# Design review: a minibinder against FliW

The target was the flagellar assembly factor FliW from a Bacillota bacterium: MTAKITLQMDPPLLGFEEINTYILTPVEDNPYFFWLEAEDGPKFLLTKPEYFFPDYLQQVKSFCMSNRAKKEEHAAEEEPDVYVIITLADKMEEITANLLAPLFVYRQKRQAAQIVLYDSDFTTRHLLFPPAEHRSCG

The starting design was a 79-residue minibinder: SLRRRRRRLRRLRAVLRRLVPGDREAIRFLDRKIESDDDSDDDEAEIRRVFRRASPGNPRVALALFAAMNSDSIERAAQ

Folding the sequences together gives this model.
Amino acid sequence: MTAKITLQMDPPLLGFEEINTYILTPVEDNPYFFWLEAEDGPKFLLTKPEYFFPDYLQQVKSFCMSNRAKKEEHAAEEEPDVYVIITLADKMEEITANLLAPLFVYRQKRQAAQIVLYDSDFTTRHLLFPPAEHRSCG
Amino acid sequence: SLRRRRRRLRRLRAVLRRLVPGDREAIRFLDRKIESDDDSDDDEAEIRRVFRRASPGNPRVALALFAAMNSDSIERAAQ
């Protein structure tokens, strides 16, 4: 039995401004991946970035604190789950993650927002299997 | 359909050989499936079980296997 969560995307995803409702579904038999899909619209593959990038969430938190006044957030606000979009490819070496624009999911509010980390060094096409001296690193 | 099945199985075997070469049982399982002319209905569930055993705690192995299983869907996402 798959657990689905219906989310209101606010603001809408870039390039899909007319679509506000998505369903987040865990990938069957795979603990690392999730589908984000609109009924008659796009289907995105997501992961949680901490599975691949152990320092990423701290960097995102630091970015968000630098861009907002700390004092305006006195009331406790729901801490979001953070996802990133994966772009699959035929060759393993071409698979990428969008680290520039993570998706914040607020499960209690059933809301999500794509947050662009402007002025960061993150890229939209970060390789998940980067070349190394011996490319076959485990 | 048989040609597409063999292509998928060969991709999966290539991932295992590159990333999990020590899992001889998973590789032998795929060798048997590739040699079979039987397009049986047990493939997807059994393949998923084998890969769950091959990729525990390793998200990069899980991703490579997932991508190899779903390569037909990649064409739509790449547009």

The site was largely aromatic and aliphatic. Binder helix 4 lay across it, with Pro59 against target Tyr32, Tyr51 and Phe52, Leu63 against target Phe33, Phe52, Ile86, Leu128 and Phe129, and Phe66 against target Val27, Phe33, Trp35, Leu45 and Leu88. From helix 1, binder Arg18 and Leu19 met target Met92. Salt bridges joined binder Arg18 to target Glu93 and binder Arg52 to target Asp29. All structures and binding outcomes here were computed rather than measured.

## 1. G57A/P59F/A64Q/F66T

With G57A/P59F/A64Q/F66T in place, the binder was predicted to bind far worse than the starting design, which remained the incumbent. No reliable pose emerged. Binder loop residue Gly57 had made a backbone hydrogen bond to target Tyr32, and the other positions had supplied nonpolar packing from helix 4. Small, polar threonine was probably a poor substitute for Phe66, although any of the mutations could have contributed.

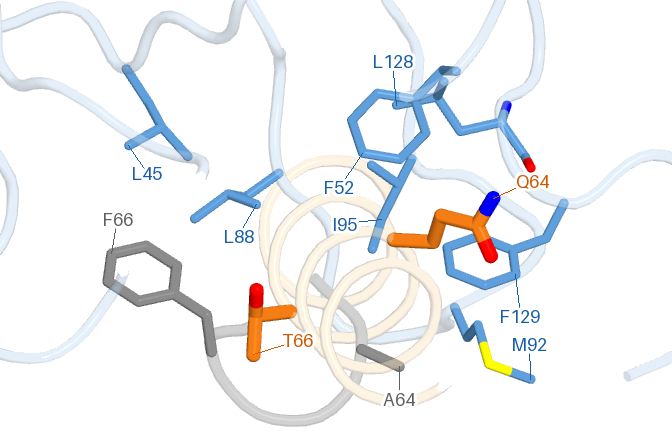
F66T and A64Q, laid onto the earlier pose near target Leu45, Leu88, Met92 and Phe129, with old side chains gray, new ones orange and target residues blue. Only one of the repeated predictions is pictured each time, with dashes for its possible hydrogen bonds; the text goes by what most predictions agree on, which may be fewer bonds.

## 2. A62L/A64L/F66M/I74Y

In this binder, A62L/A64L/F66M/I74Y sharply reduced predicted binding, and the variant could not be placed with confidence. Binder Ala62 had rested on target Tyr32, Ala64 on target Met92 and Phe129, and loop residue Ile74 on target Leu88. Larger side chains may have crowded these spots, while methionine removed the ring at position 66. Keeping the face hydrophobic was apparently not enough.

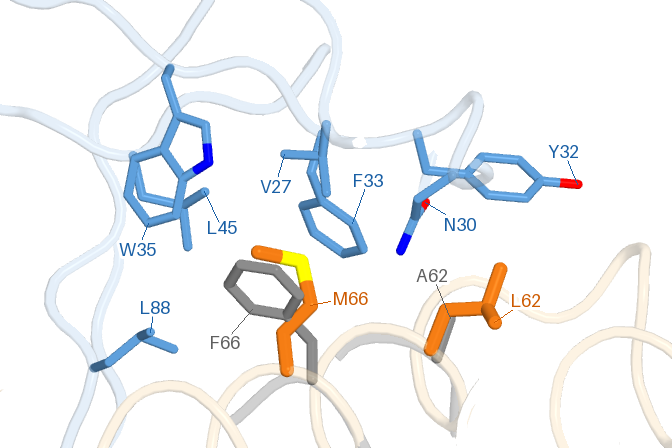
F66M and A62L beside target Tyr32, Phe33, Trp35 and Leu45.

## 3. R48P/R60N/A67S

Adding R48P/R60N/A67S was expected to weaken binding, and the binder took a different pose. Its Arg60 had lain against target Phe52 and Phe129 and hydrogen-bonded to the backbones of Phe52 and Leu128; Asn60 met target Leu88 instead. Binder Ser67 gained a hydrogen bond to target Thr87. Proline at binder position 48 lost a faint contact with target Asp29 and may have disturbed helix 3.

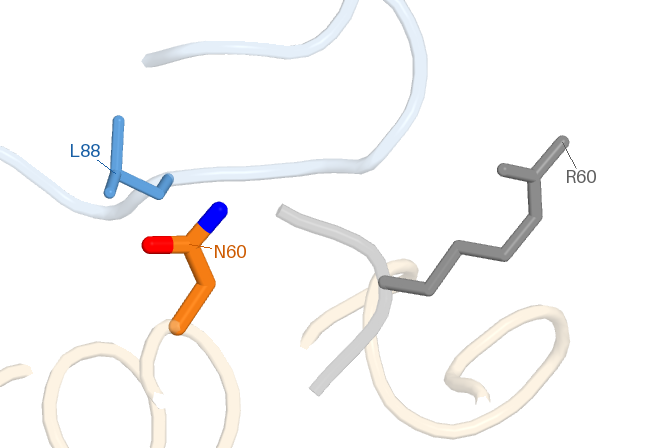
R60N near target Leu88, with the old binder laid onto the new pose.

## 4. S55F/R60Q/A64I

With S55F/R60Q/A64I, modelled binding was much poorer, and there was no dependable pose to inspect. Binder Ser55, in helix 3, had only grazed target Tyr32. Binder positions 60 and 64 had both touched target Phe129, so a shorter polar side chain at one and a branched one at the other may have spoiled that shared fit.

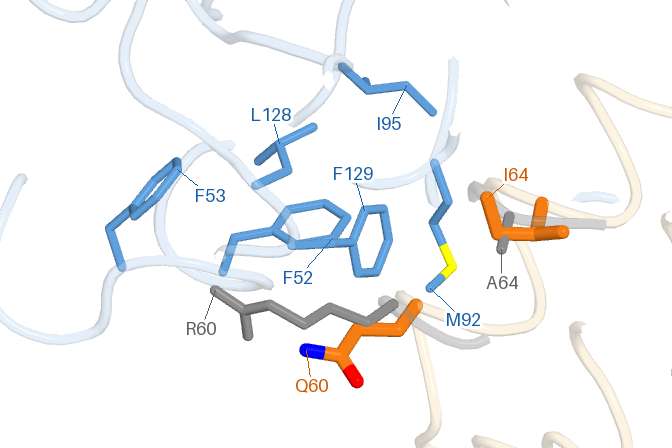
R60Q and A64I beside target Phe52, Met92, Leu128 and Phe129.

## 5. L19V/S55K/A67P/S71V

The mutations L19V/S55K/A67P/S71V greatly reduced predicted binding and left the binder's placement uncertain. Of the replaced binder residues, only Leu19 had made a firm contact, with target Met92; Ser71, for example, had merely brushed target Asp90. Proline at position 67 was a reasonable suspect, since it cannot donate the backbone hydrogen bond that helix 4 would normally use, but its effect was not isolated.

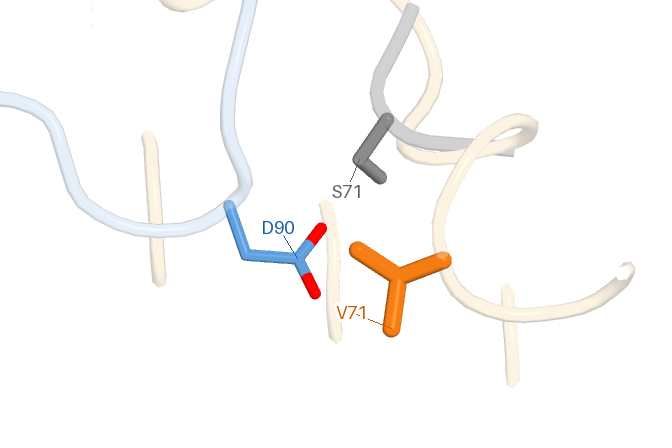
S71V near target Asp90, with the variant laid onto the earlier pose.

## 6. L19S/F66I/S71R

Introducing L19S/F66I/S71R was expected to make binding far weaker. No trustworthy complex resulted, so nothing showed whether binder Arg71 could pair with target Asp90. Serine removed the nonpolar side chain that had met target Met92, and isoleucine probably could not span the target surface from Val27 to Leu88 as the ring of binder Phe66 had.

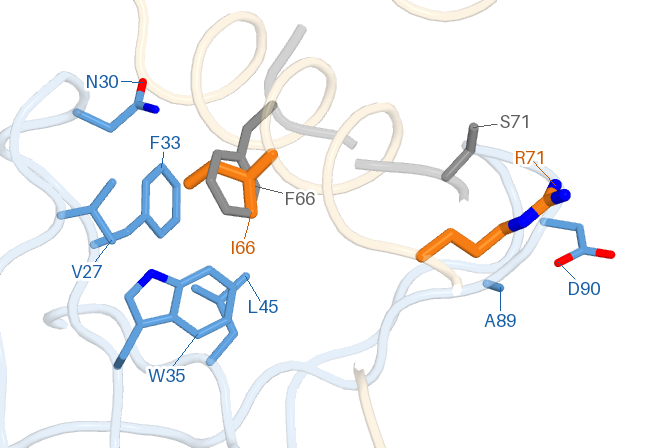
F66I and S71R with target Phe33, Trp35, Leu45 and Asp90.

## 7. R60F/S71I/R76V

With R60F/S71I/R76V in place, the binder was predicted to bind better, and it became the incumbent. Binder Phe60 gave up arginine's hydrogen bonds but stayed against target Phe52 and Phe129, a natural setting for a ring. Binder Ile71 settled on target Leu88, Ala89 and Asp90, and loop residue Val76 reached target Trp35 and Phe44, where arginine had made no lasting contact.

Binder Ile74 also picked up target Trp35, and Ala77 target Pro42, while the hydrogen bond from binder Gly57 and the packing of Ala64 on target Met92 lapsed. Broader nonpolar coverage plausibly explained the gain, though no single mutation could be credited.

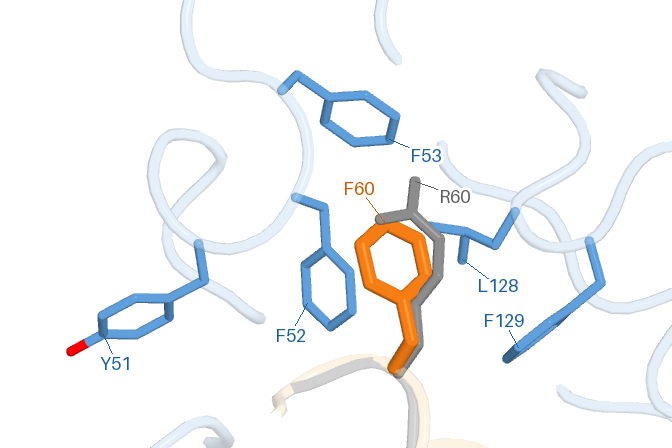
R60F among target Tyr51, Phe52, Phe53, Leu128 and Phe129.

## 8. A14E/I34E/A62S

In the new incumbent, A14E/I34E/A62S left predicted binding about the same and was not kept. Binder Ser62 stayed on target Tyr32 and added a hydrogen bond to target Asn30, while the glutamates in helices 1 and 2 had no regular target partner. Packing was lost between binder Val76 and target Phe44, and between binder Arg18 and target Glu93, so gains and losses may have cancelled.

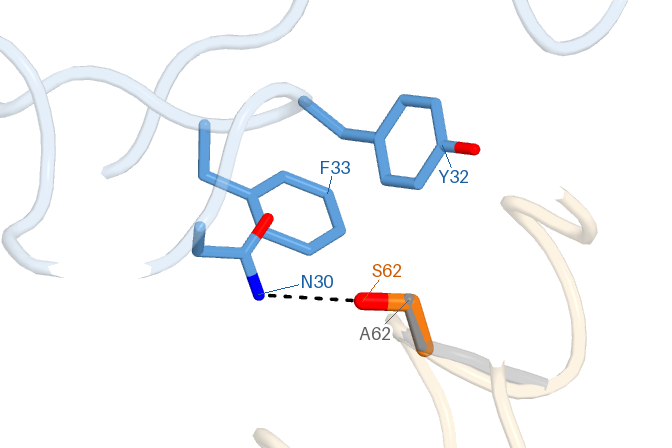
A62S beside target Asn30, Tyr32 and Phe33.

## 9. V15T/A64S/A78F

Adding V15T/A64S/A78F made computed binding far weaker. The contacts explained little: binder position 15 stayed off the interface, positions 64 and 78 touched it only lightly before and after, and Arg18 lost its packing on target Glu93. The new hydroxyl groups in helices 1 and 4 might have unsettled the binder's own fold.

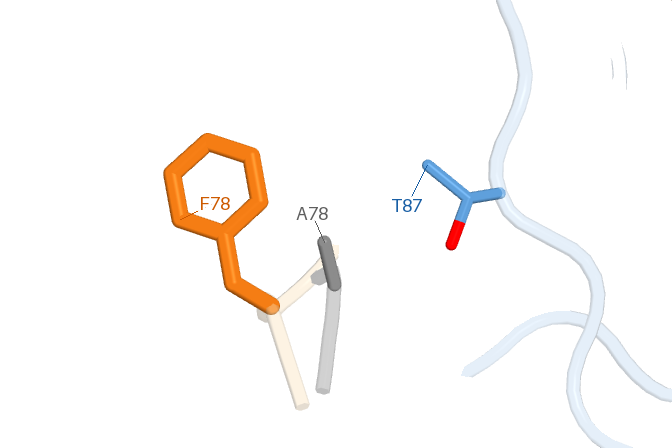
A78F shown with target Thr87.

## 10. R8M/D42A/A62S

With R8M/D42A/A62S, the binder was predicted to bind better, and all three mutations passed into the incumbent. Binder Ser62 lay on target Tyr32 as alanine had, and Arg52 regained packing against target Asp29. Binder positions 8 and 42, in helices 1 and 3, made no consistent target contact. Because A62S had also appeared in the neutral variant 8, the gain could not be assigned to serine alone.

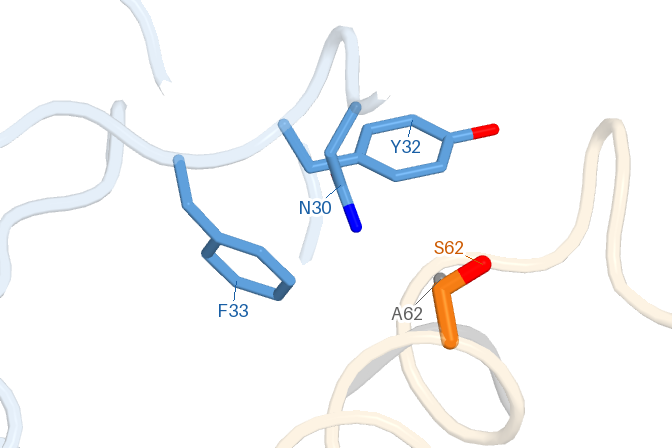
A62S with target Asn30, Tyr32 and Phe33.

## 11. A64I/F66V/I74F

In this binder, A64I/F66V/I74F cut predicted binding severely. Binder Val66 retained target Phe33 and Leu45 but no longer reached Val27, Trp35 or Leu88, consistent with a side chain too short for the patch. Binder Phe74 lost isoleucine's hold on target Trp35, which binder Asn70 now touched. Ile64 kept alanine's partners, although binder Leu19 slipped off target Met92.

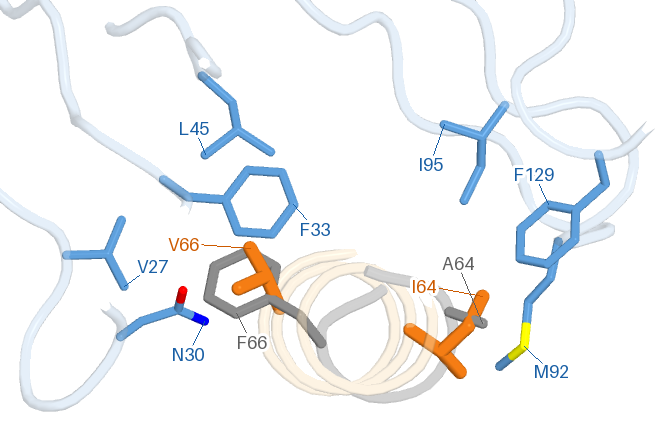
F66V and A64I with target Val27, Phe33, Leu45, Met92 and Phe129.

## 12. E44D/L63V/I71N

Introducing E44D/L63V/I71N was expected to weaken binding greatly. Shortening binder Leu63 to valine cost its contacts with target Ile86 and Ile95. Binder Asn71 hydrogen-bonded to target Asp90 but left Leu88 and Ala89, and binder Ala77 came away from target Pro42. Position 44, in binder helix 3, stayed clear of the interface. The new polar bond apparently did not repay the lost nonpolar packing.

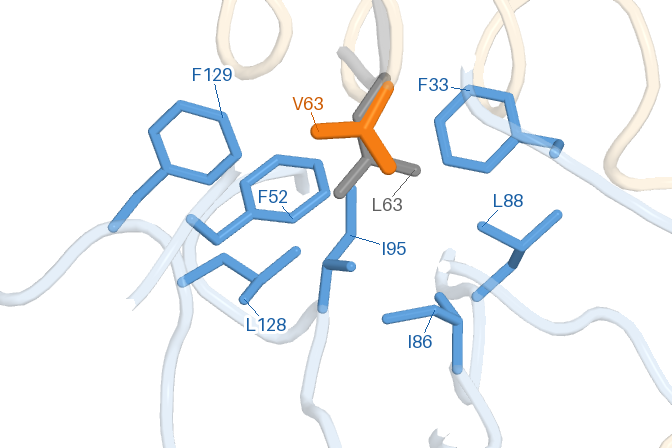
L63V among target Phe33, Phe52, Ile86, Ile95 and Phe129.

## 13. R52Y/P59V/F66N/I74F

With R52Y/P59V/F66N/I74F in place, modelled binding was far worse, and no convincing pose was found. Binder Arg52 had met target Asp29, Pro59 the target's Tyr32, Tyr51 and Phe52 rings, and Ile74 target Trp35. An amide at binder position 66 seemed ill suited to its hydrophobic surroundings, but too much changed together to single it out.

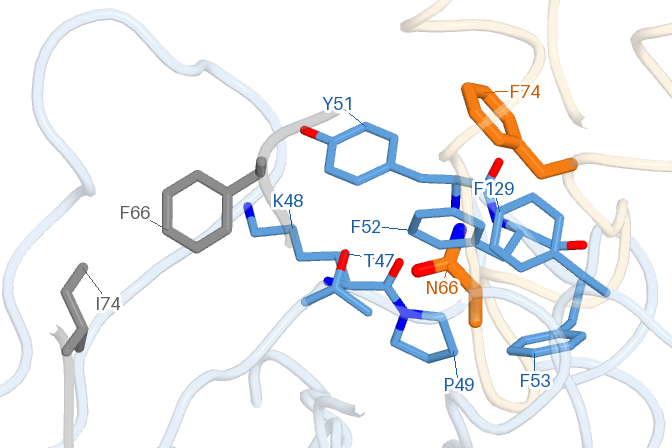
F66N and I74F, laid onto the earlier pose, with target Thr47, Lys48, Pro49, Tyr51 and Phe52.

## 14. L19W/E75Y/A77G

The mutations L19W/E75Y/A77G lowered predicted binding by a wide margin. Binder Gly77 preserved the backbone hydrogen bond with target Lys43 but lost alanine's packing on target Pro42 and Phe44. Binder Trp19 still met target Met92 and Phe129, and position 75 still only skimmed target Lys43. A more flexible loop without its methyl group, or excess bulk in helix 1, could have been responsible.

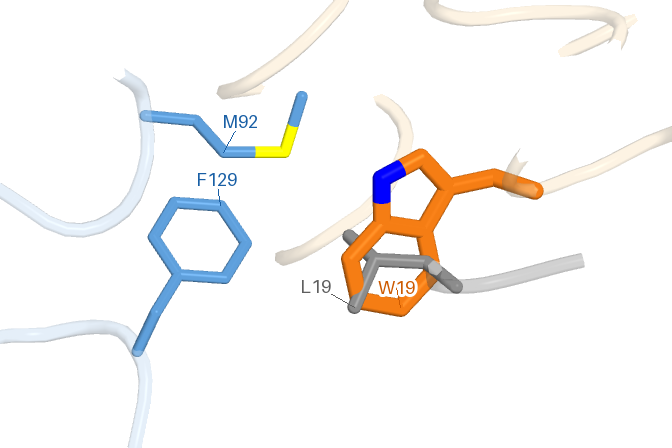
L19W beside target Met92 and Phe129.

## 15. L30I/F51A/P56R/S73D

Adding L30I/F51A/P56R/S73D was predicted to tighten binding, and this variant became the incumbent. None of these binder positions, spread over helices 2 to 4 and a loop, held a persistent target contact before or after. Elsewhere, binder Ser62 gained a hydrogen bond to target Asn30, and Leu63 lost touch with target Ile86. The benefit was presumably indirect, and the contacts did not establish its cause.

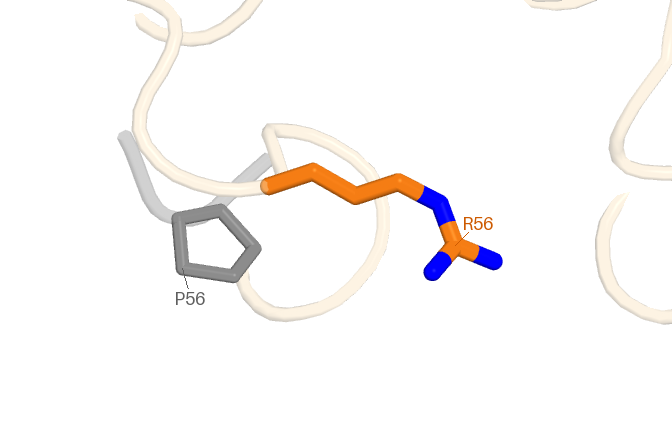
P56R, with no target residue close enough to be drawn.

## 16. R52H/S62I/L63V

With R52H/S62I/L63V, the binder was predicted to bind worse, so the incumbent stood. Binder His52 did not hold target Asp29. Binder Ile62 exchanged the hydrogen bond to target Asn30 for contact with target Phe33, and Val63 again fell short of target Ile95. Binder Ala67 gained target Leu88, while Val76 lost target Phe44. Together with variant 12, this suggested that leucine's reach mattered at position 63.

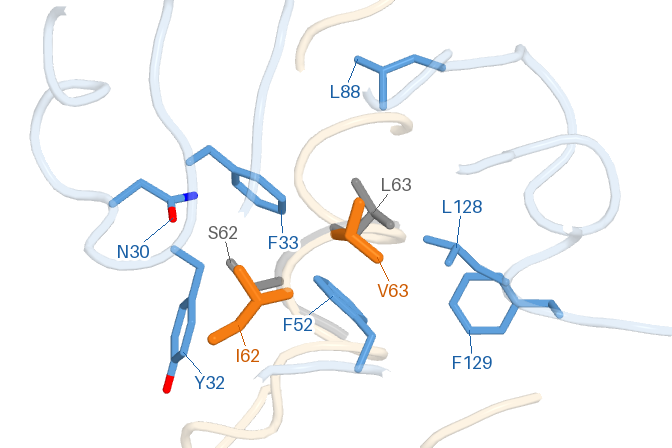
L63V and S62I with target Asn30, Tyr32, Phe33 and Phe52.

## The resulting design and what FliW favored

The best design was variant 15: SLRRRRRMLRRLRAVLRRLVPGDREAIRFIDRKIESDDDSDADEAEIRRVARRASRGNPFVSLALFAAMNIDDIEVAAQ

It combined R60F/S71I/R76V, R8M/D42A/A62S and L30I/F51A/P56R/S73D, and was predicted to bind far better than the start, with a confidently modelled interface.

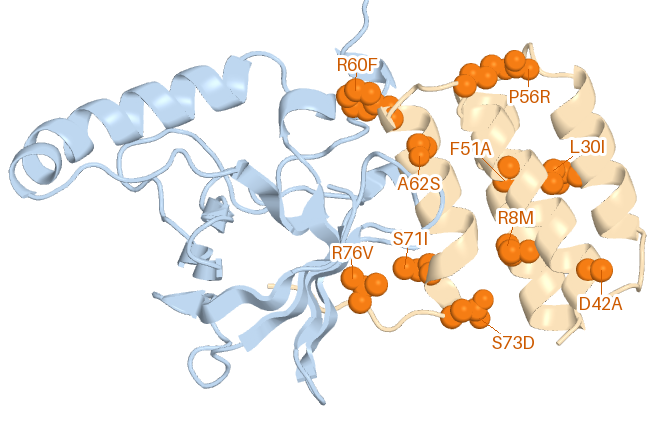
The whole final complex, with the target pale blue, the binder pale orange and side chains that differ from the start as orange spheres.

Because mutations always came in groups, the preferences at individual positions remained inferences. The predictions favored a nonpolar face on binder helix 4: Pro59 and Phe60 against the aromatic cluster around target Phe52, Leu63 reaching target Ile95, Phe66 spanning target Val27, Trp35, Leu45 and Leu88, and Ile71 on target Leu88 and Ala89. Small residues suited the positions between them, with binder Ser62 near target Asn30 and Tyr32, and Ala64 against target Met92 and Phe129.

Around that core, the favored design set binder Leu19 on target Met92, with Arg18 and Arg52 beside the target's acidic Glu93 and Asp29. Its tail laid compact aliphatic residues, Ile74, Val76 and Ala77, along target Trp35, Pro42 and Phe44. Hydrogen bonds linked binder Ala77 to target Lys43, and binder Gln79 to target Leu14, Asn98 and Gln114.

Every variant that replaced binder Phe66, Ala64, Leu19, Pro59 or Ile74 was predicted to bind far worse, even when the replacement was hydrophobic. The predictions also disfavored variants that shortened Leu63, put bulk at position 62, placed amides at 60 or 71, removed the Ala77 methyl group or introduced proline into a helix. Overall, they favored closely fitted nonpolar packing over hydrogen bonds gained at its expense.